# A nanobody against ribonuclease VapC

Target, ribonuclease VapC from Campylobacterota: MILLDTNILIQILKGDKITTDKVESLPESIAISSISAMELYYGAFNKKEVRKIEKFISLFEIIHLSREISTKSIKLIQTYAKSHNLDIPDSLIASTAIVNRCKLLTYNVRDFKYIDGIELS

Starting nanobody, numbered sequentially rather than by an antibody scheme: QVQLQESGGGLVQTGGSLRLSCKASGRTSNIFAMAWSRQAPGKQREFVASISLIDDDKYYSGSVKGRFTVSRDNAKETVYLQMNDLKPEDSAVYYCAARSFSSRGRGLEGYGYWGRGTQVTVSS

Computed backbone of the complex, before any changes:
């Protein structure tokens, strides 16, 4: 299973063909974190765009937060926030991938590659 | 780490037209929307126009509606402001701004990245 980072979803929404073709060609099932769903809604331009984002998100399986994901994120922040500027949304996205044994697809590889236990697609 | 660069400002007579451009670079995959603001000497920065990079929806301030058009070219990572029927009160430094999915705040406060501005001067 491949977890899509928020910036992949934004590029698809912007109509980037390279990104869309890459995701559609993936040989594995795809999912998104509930954090990415929240970030898309939070960034929405207006209520019309909230409805567009809702339809878009319905195309994906959502992996919800859990106690295990939360616990992992606390440790990732403790370990990496001061050394690598890991922020809370990225820690939760990374923990979702690690706990669910997903590969993470992102355009910001530098933001994740240092995290112990992460697999990048 | 989004960088914004405005261009296209200058001197124009009342009733004239200008087209401003704003090119985004850096981590542009994180931005959802872009906006134009302006600031005249001694005044507060005011909203001019905004555009969604996702569905092309647009907002305009009342003072420019019908005269200014905002547009985008996502492939070039650029937004434009076409300014027609310019008036002396449109004279200002025009700033481009961008909003990421992580930006917070209402109105212009929700825009976390700002350009250095381009001067527009409308003569009588």
């Amino acid at each position: 299973m491949i977890l899509l980072d928020t910036n992949i979803l934004i590029q698809i929404l912007k109509g980037d063909k390279i990104t869309t073709d890459k995701v559609e060609s993936l040989p594995e099932s795809i999912a998104i974190s509930s954090i990415s769903a929240m970030e898309l809604y939070y960034g929405a331009f207006n209520k019309k765009e909230v409805r567009k984002i809702e339809k878009f998100i319905s195309l994906f399986e959502i992996i919800h937060l859990s106690r295990e994901i939360s616990t992992k994120s606390i440790k990732l922040i403790q370990t990496y926030a001061k050394s690598h500027n890991l922020d809370i949304p990225d820690s939760l996205i990374a923990s979702t991938a690690i706990v669910n044994r997903c590969k993470l697809l992102t355009y910001n590889v530098r933001d994740f590659k240092y995290i112990d236990g992460i697999e990048l697609s | 780490q989004v960088q914004l660069q405005e261009s296209g400002g200058g001197l124009v007579q009342t009733g004239g037209s200008l087209r401003l451009s704003c090119k985004a670079s850096g981590r542009t995959s994180n931005i959802f929307a872009m906006a134009w603001s302006r600031q005249a000497p001694g005044k507060q920065r005011e909203f001019v126009a905004s555009i969604s990079l996702i569905d092309d929806d647009k907002y305009y301030s009342g003072s420019v509606k019908g005269r200014f058009t905002v547009s985008r070219d996502n492939a070039k990572e650029t937004v434009y402001l076409q300014m027609n029927d310019l008036k002396p009160e449109d004279s200002a430094v025009y700033y481009c701004a961008a909003r990421s999915f992580s930006s917070r705040g209402r109105g212009l406060e929700g825009y976390g990245y700002w350009g250095r501005g381009t001067q527009v001067t409308v003569s009588s």

All structures and binding changes described here were predicted by computation, and none was checked by measurement.

## CDR3 and the neighboring loops

The first variant, F101P+S102R, came out ahead in the prediction and became the running best. In CDR3, proline kept the phenylalanine's contacts with target I10 and E39 but gave up T6. S102 had no stable partner, whereas arginine lay against target P89 and formed salt bridges with E39, D87 and D90. A long, positive side chain suits this acidic cluster and probably helped, although the swaps were not tested separately.

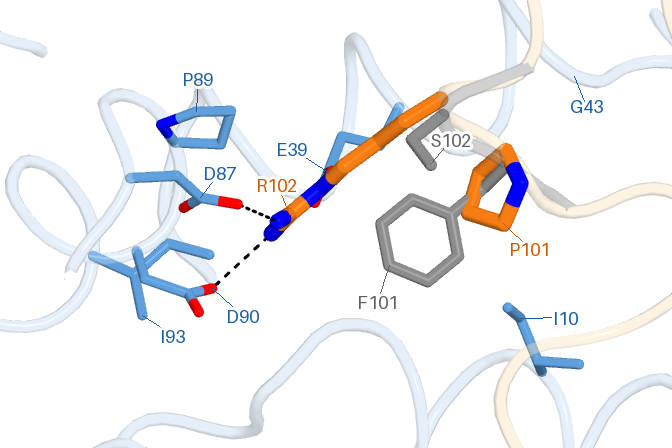
F101P+S102R near target I10, E39, D87 and D90, with old side chains gray, new ones orange and target residues blue. In every panel, a dashed line is a polar contact in that particular model; the text counts only contacts that most of the models share.

F32M+K58T+R104S scored above the running best and replaced it. In CDR1, flexible methionine retained target I10 and G43 and reached L40, a contact the phenylalanine had lost in the previous variant. In CDR3, serine stayed against target Y42 and added a hydrogen bond to it. CDR2 position 58 only grazed target F45 with either side chain. Better nonpolar fit or the new bond could explain the gain.

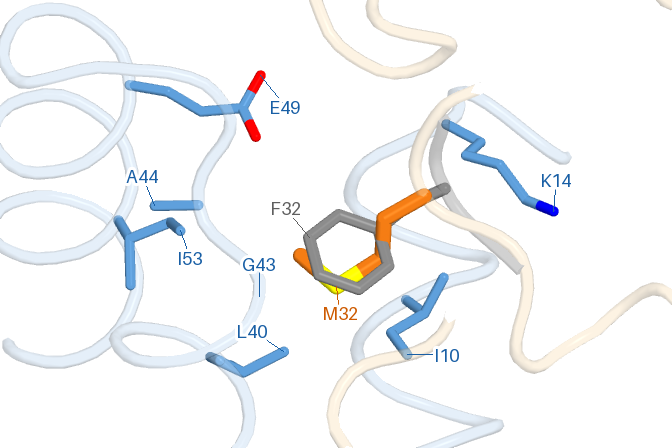
F32M among target I10, L40 and G43.

With S50R+I54V+S103T, the design fell behind in the prediction. In CDR2, valine kept the isoleucine's contacts with target L13, E49 and K52 and restored a backbone hydrogen bond to K52. Threonine lost the serine's faint contact with target Y42. R50 still touched target F45, but binder Y59 lost both F45 and its hydrogen bond to N46, suggesting that the larger arginine crowded it out.

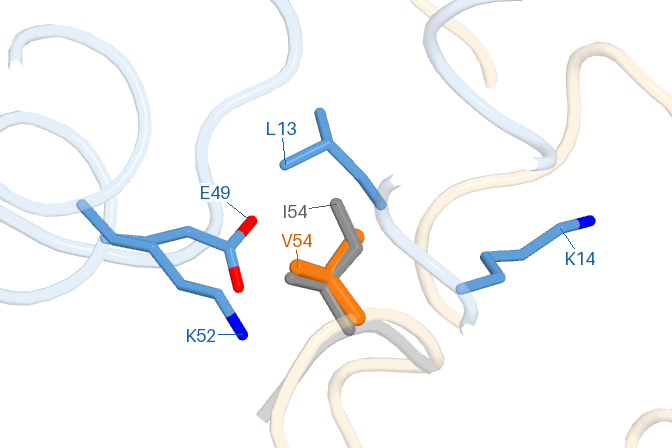
I54V beside target L13, E49 and K52.

D57S+R102G was predicted to destabilize the complex. In CDR2, serine kept target F45 but lost the aspartate's hydrogen bond to N46 and salt bridge with K48. Glycine left the target's acidic cluster unpaired and merely brushed Y42. Either loss could have contributed.

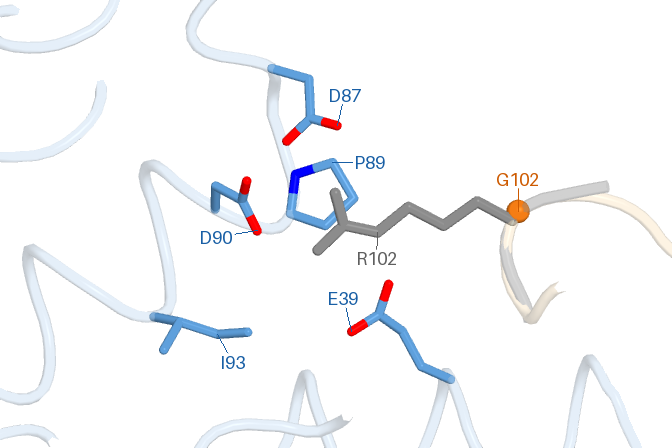
R102G near target E39, D87 and D90.

## CDR1 and CDR2 along the target helices

M32F+I54H scored far below the running best. M32 had rested on target I10, L40 and G43, and I54 on L13, E49 and K52, but the variant could not be placed reliably, leaving its contacts unknown. Since earlier designs had accommodated F32, the more polar histidine ring was the likelier problem.

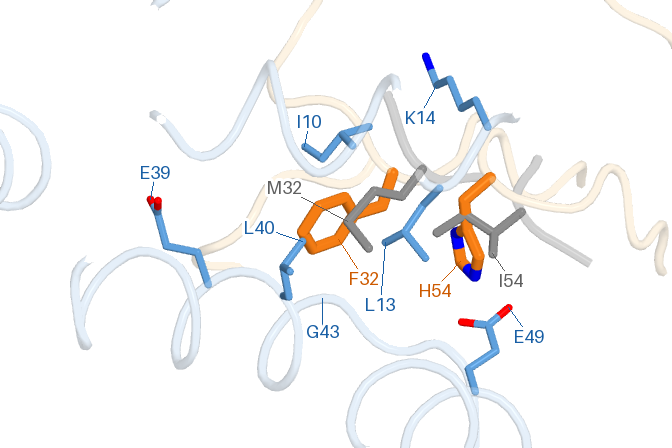
M32F+I54H with target I10, L13, L40 and E49.

N30S+D55E came out ahead in the prediction and was carried forward. In CDR2, D55 had sat close to the like-charged target E49. Glutamate, one methylene longer, instead formed a salt bridge with target K52, plausibly trading repulsion for attraction. CDR1 position 30 remained marginal, skimming target N7 and I10 and no longer reaching N108.

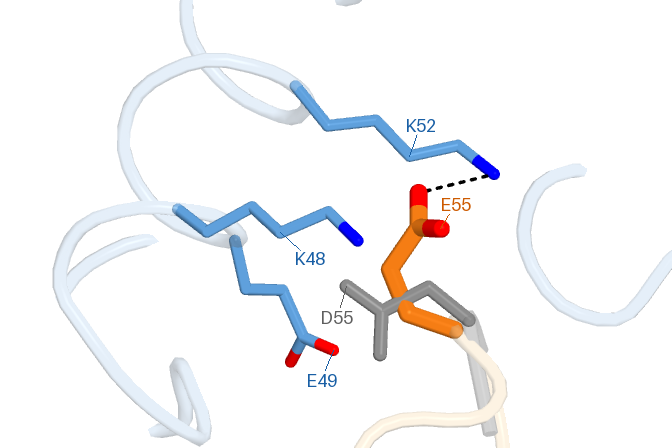
D55E near target K48, E49 and K52.

I31L+S103R+G112E scored about level with the running best and was not kept. CDR1 position 31 hydrogen-bonded to target K14 through its backbone, which leucine could do as well as isoleucine. In CDR3, R103 only brushed target Y42 and G43, and position 112 still had no partner, so neither new charge was paired.

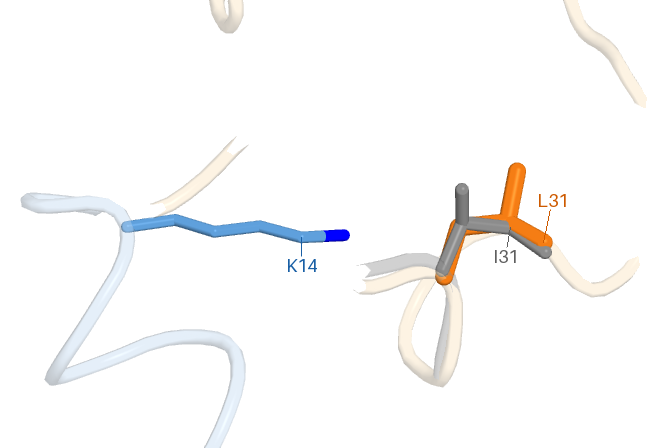
I31L beside target K14.

I31L+G110A likewise left predicted binding essentially unchanged and was set aside. The backbone bond to target K14 persisted, and CDR3 position 110 made no lasting contact as glycine or alanine.

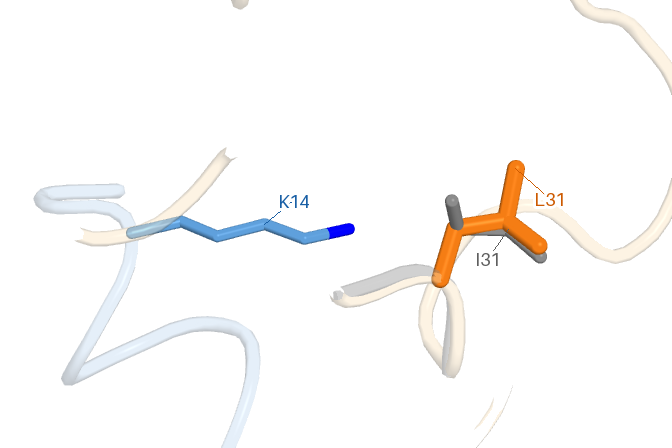
I31L and target K14.

For I31L+D57L, the prediction was again about even, and the running best stood. L31 behaved as before. L57 gave up the aspartate's bonds to target N46 and K48 but lay against F45, K48 and E49, while binder I54 regained its backbone bond to K52. These gains may have offset the polar losses, suggesting that position 57 did not strictly need a charge.

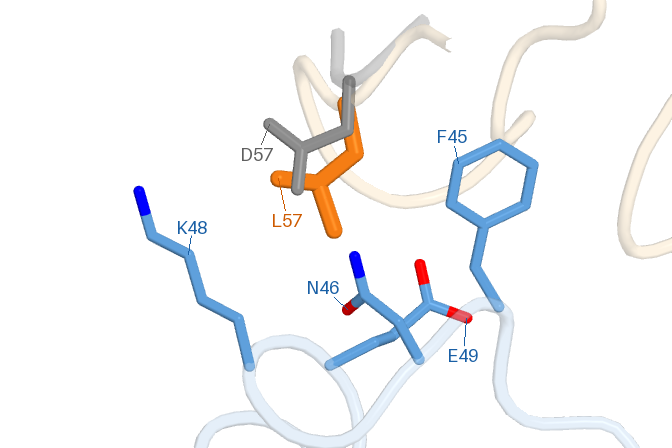
D57L among target F45, N46, K48 and E49.

## Around target G43, F45 and the acidic cluster

I54L+R99N came out behind in the prediction. Leucine, branched differently from isoleucine, kept target L13 and E49 but lost K52. In CDR3, R99 had hydrogen-bonded to the backbone of target G43, which the shorter asparagine apparently could not reach. The cost could not be divided between the swaps.

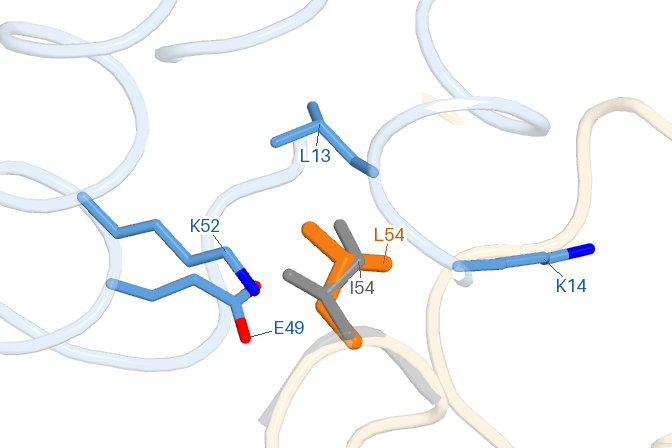
I54L beside target L13, E49 and K52.

Y59S+R102E scored below the running best. In CDR2, tyrosine had covered target F45 and hydrogen-bonded to N46, while serine retained only a glancing touch on F45. Glutamate lost all of R102's contacts, as expected of a negative charge facing target E39, D87 and D90. In the framework, K76 took over N74's bond to the backbone of target K14, evidently without making up the difference.

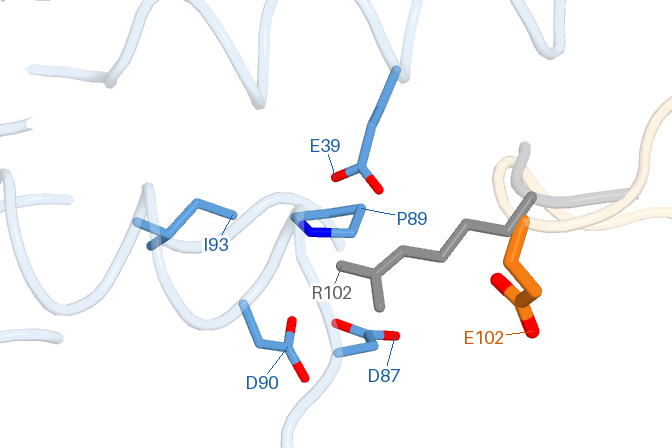
R102E near target E39, D87 and D90.

## Around target K14, D111 and E49

T28W+S50V+L53E was predicted to destabilize the complex severely. In CDR1, tryptophan leaned on target Q11, but the threonine's backbone bond to K14 disappeared. V50 still met target F45. In CDR2, E53 kept the leucine's contact with target K14 and added a salt bridge. Elsewhere, binder R27 and S29 gained contacts, while R99 lost its bond to target G43. The loops may have shifted, and the new salt bridge did not rescue the design.

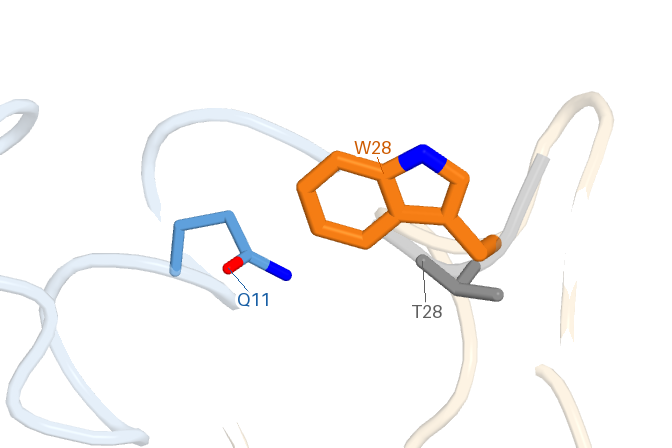
T28W beside target Q11.

R27H+S50V also fell far behind in the prediction. In CDR1, R27 had formed a salt bridge with target D111 despite the nearby positive R110. Histidine, shorter and mostly neutral, only grazed target N108. Binder N74 also lost its bond to K14. V50 kept target F45, yet both variants containing it fared very poorly, so it may have shared the blame.

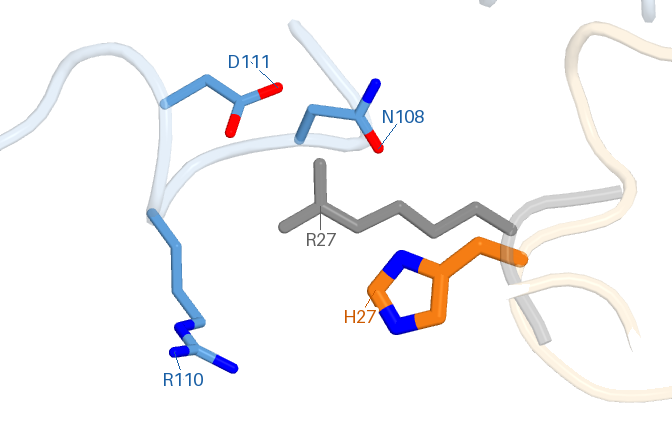
R27H near target N108, R110 and D111.

S50R+I54W scored far below the running best. Tryptophan added target K14 and I53 to the isoleucine's contacts, and R50 still touched F45. However, binder Y59 again lost F45 and N46, as in the earlier S50R variant. Binder D57 also left F45 and sat near the like-charged target E49. The added bulk probably displaced this part of CDR2.

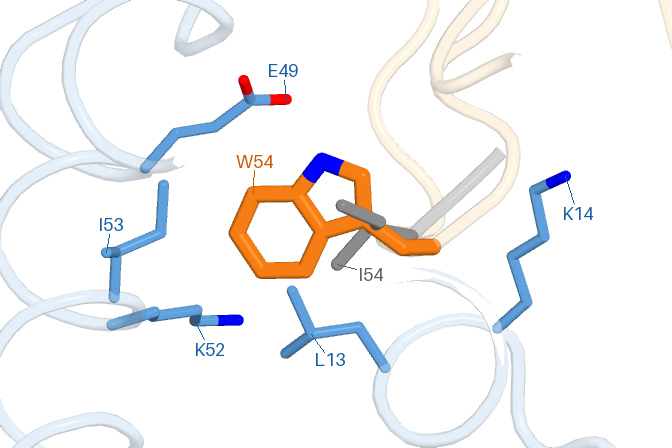
I54W among target L13, K14, K52 and I53.

A large predicted destabilization followed S52H+L53V. In CDR2, histidine preserved the serine's contact with target F45 and hydrogen bond to E49, and valine still touched K14. The losses lay in CDR1, where T28 and I31 gave up their backbone bonds to K14 and A33 left F45. Binder D57 also approached target E49. Despite new contacts from binder S29 and I54, the swaps seemed to have disturbed the seating of both loops.

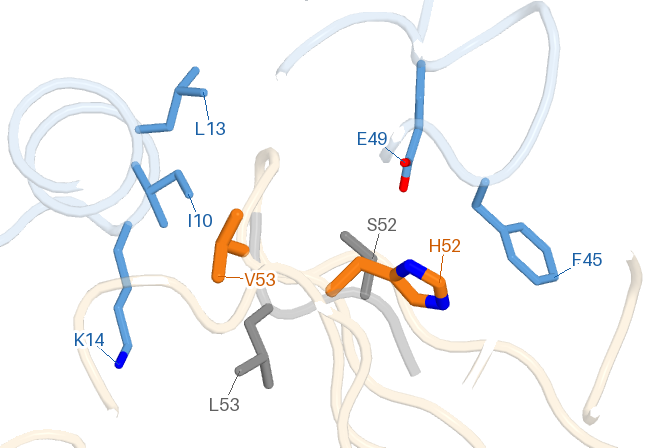
S52H+L53V near target K14, F45 and E49.

## The assembled interface

The best design overall carried N30S+F32M+D55E+K58T+F101P+S102R+R104S. It scored far above the starting nanobody, with a confidently predicted interface.

Final sequence: QVQLQESGGGLVQTGGSLRLSCKASGRTSSIMAMAWSRQAPGKQREFVASISLIEDDTYYSGSVKGRFTVSRDNAKETVYLQMNDLKPEDSAVYYCAARSPRSSGRGLEGYGYWGRGTQVTVSS

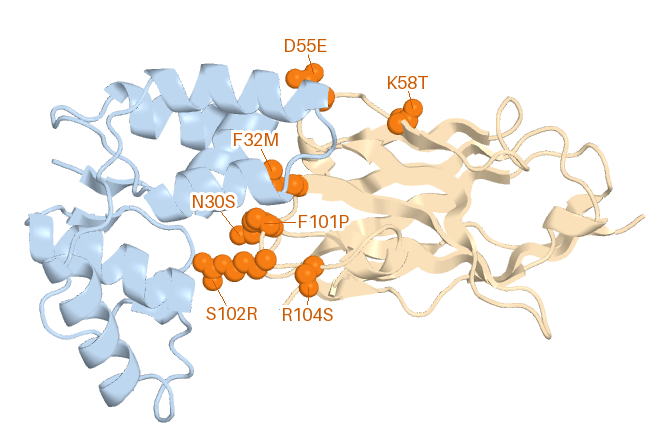
The final complex, with the target pale blue, the binder pale orange and side chains that differ from the start as orange spheres.

Although swaps were always tested in groups, the predictions favor long charged side chains that reach opposite charges: binder R102 at target E39, D87 and D90, E55 at K52, and R27 at D111. They favor moderately sized nonpolar residues along the helices, with binder M32 and P101 at target I10 and I54 at L13.

Around target F45, they favor small binder residues at 33, 50 and 52, aromatic Y59, and aspartate or leucine at 57. They also favor preserving the backbone bonds from binder T28 and I31 to target K14, and R99's bond to the G43 backbone.

The predictions argue against an acidic or missing side chain at binder position 102, shorter residues at 27, 59 or 99, and added bulk at 28, 50, 52 or 54, even where it makes new contacts.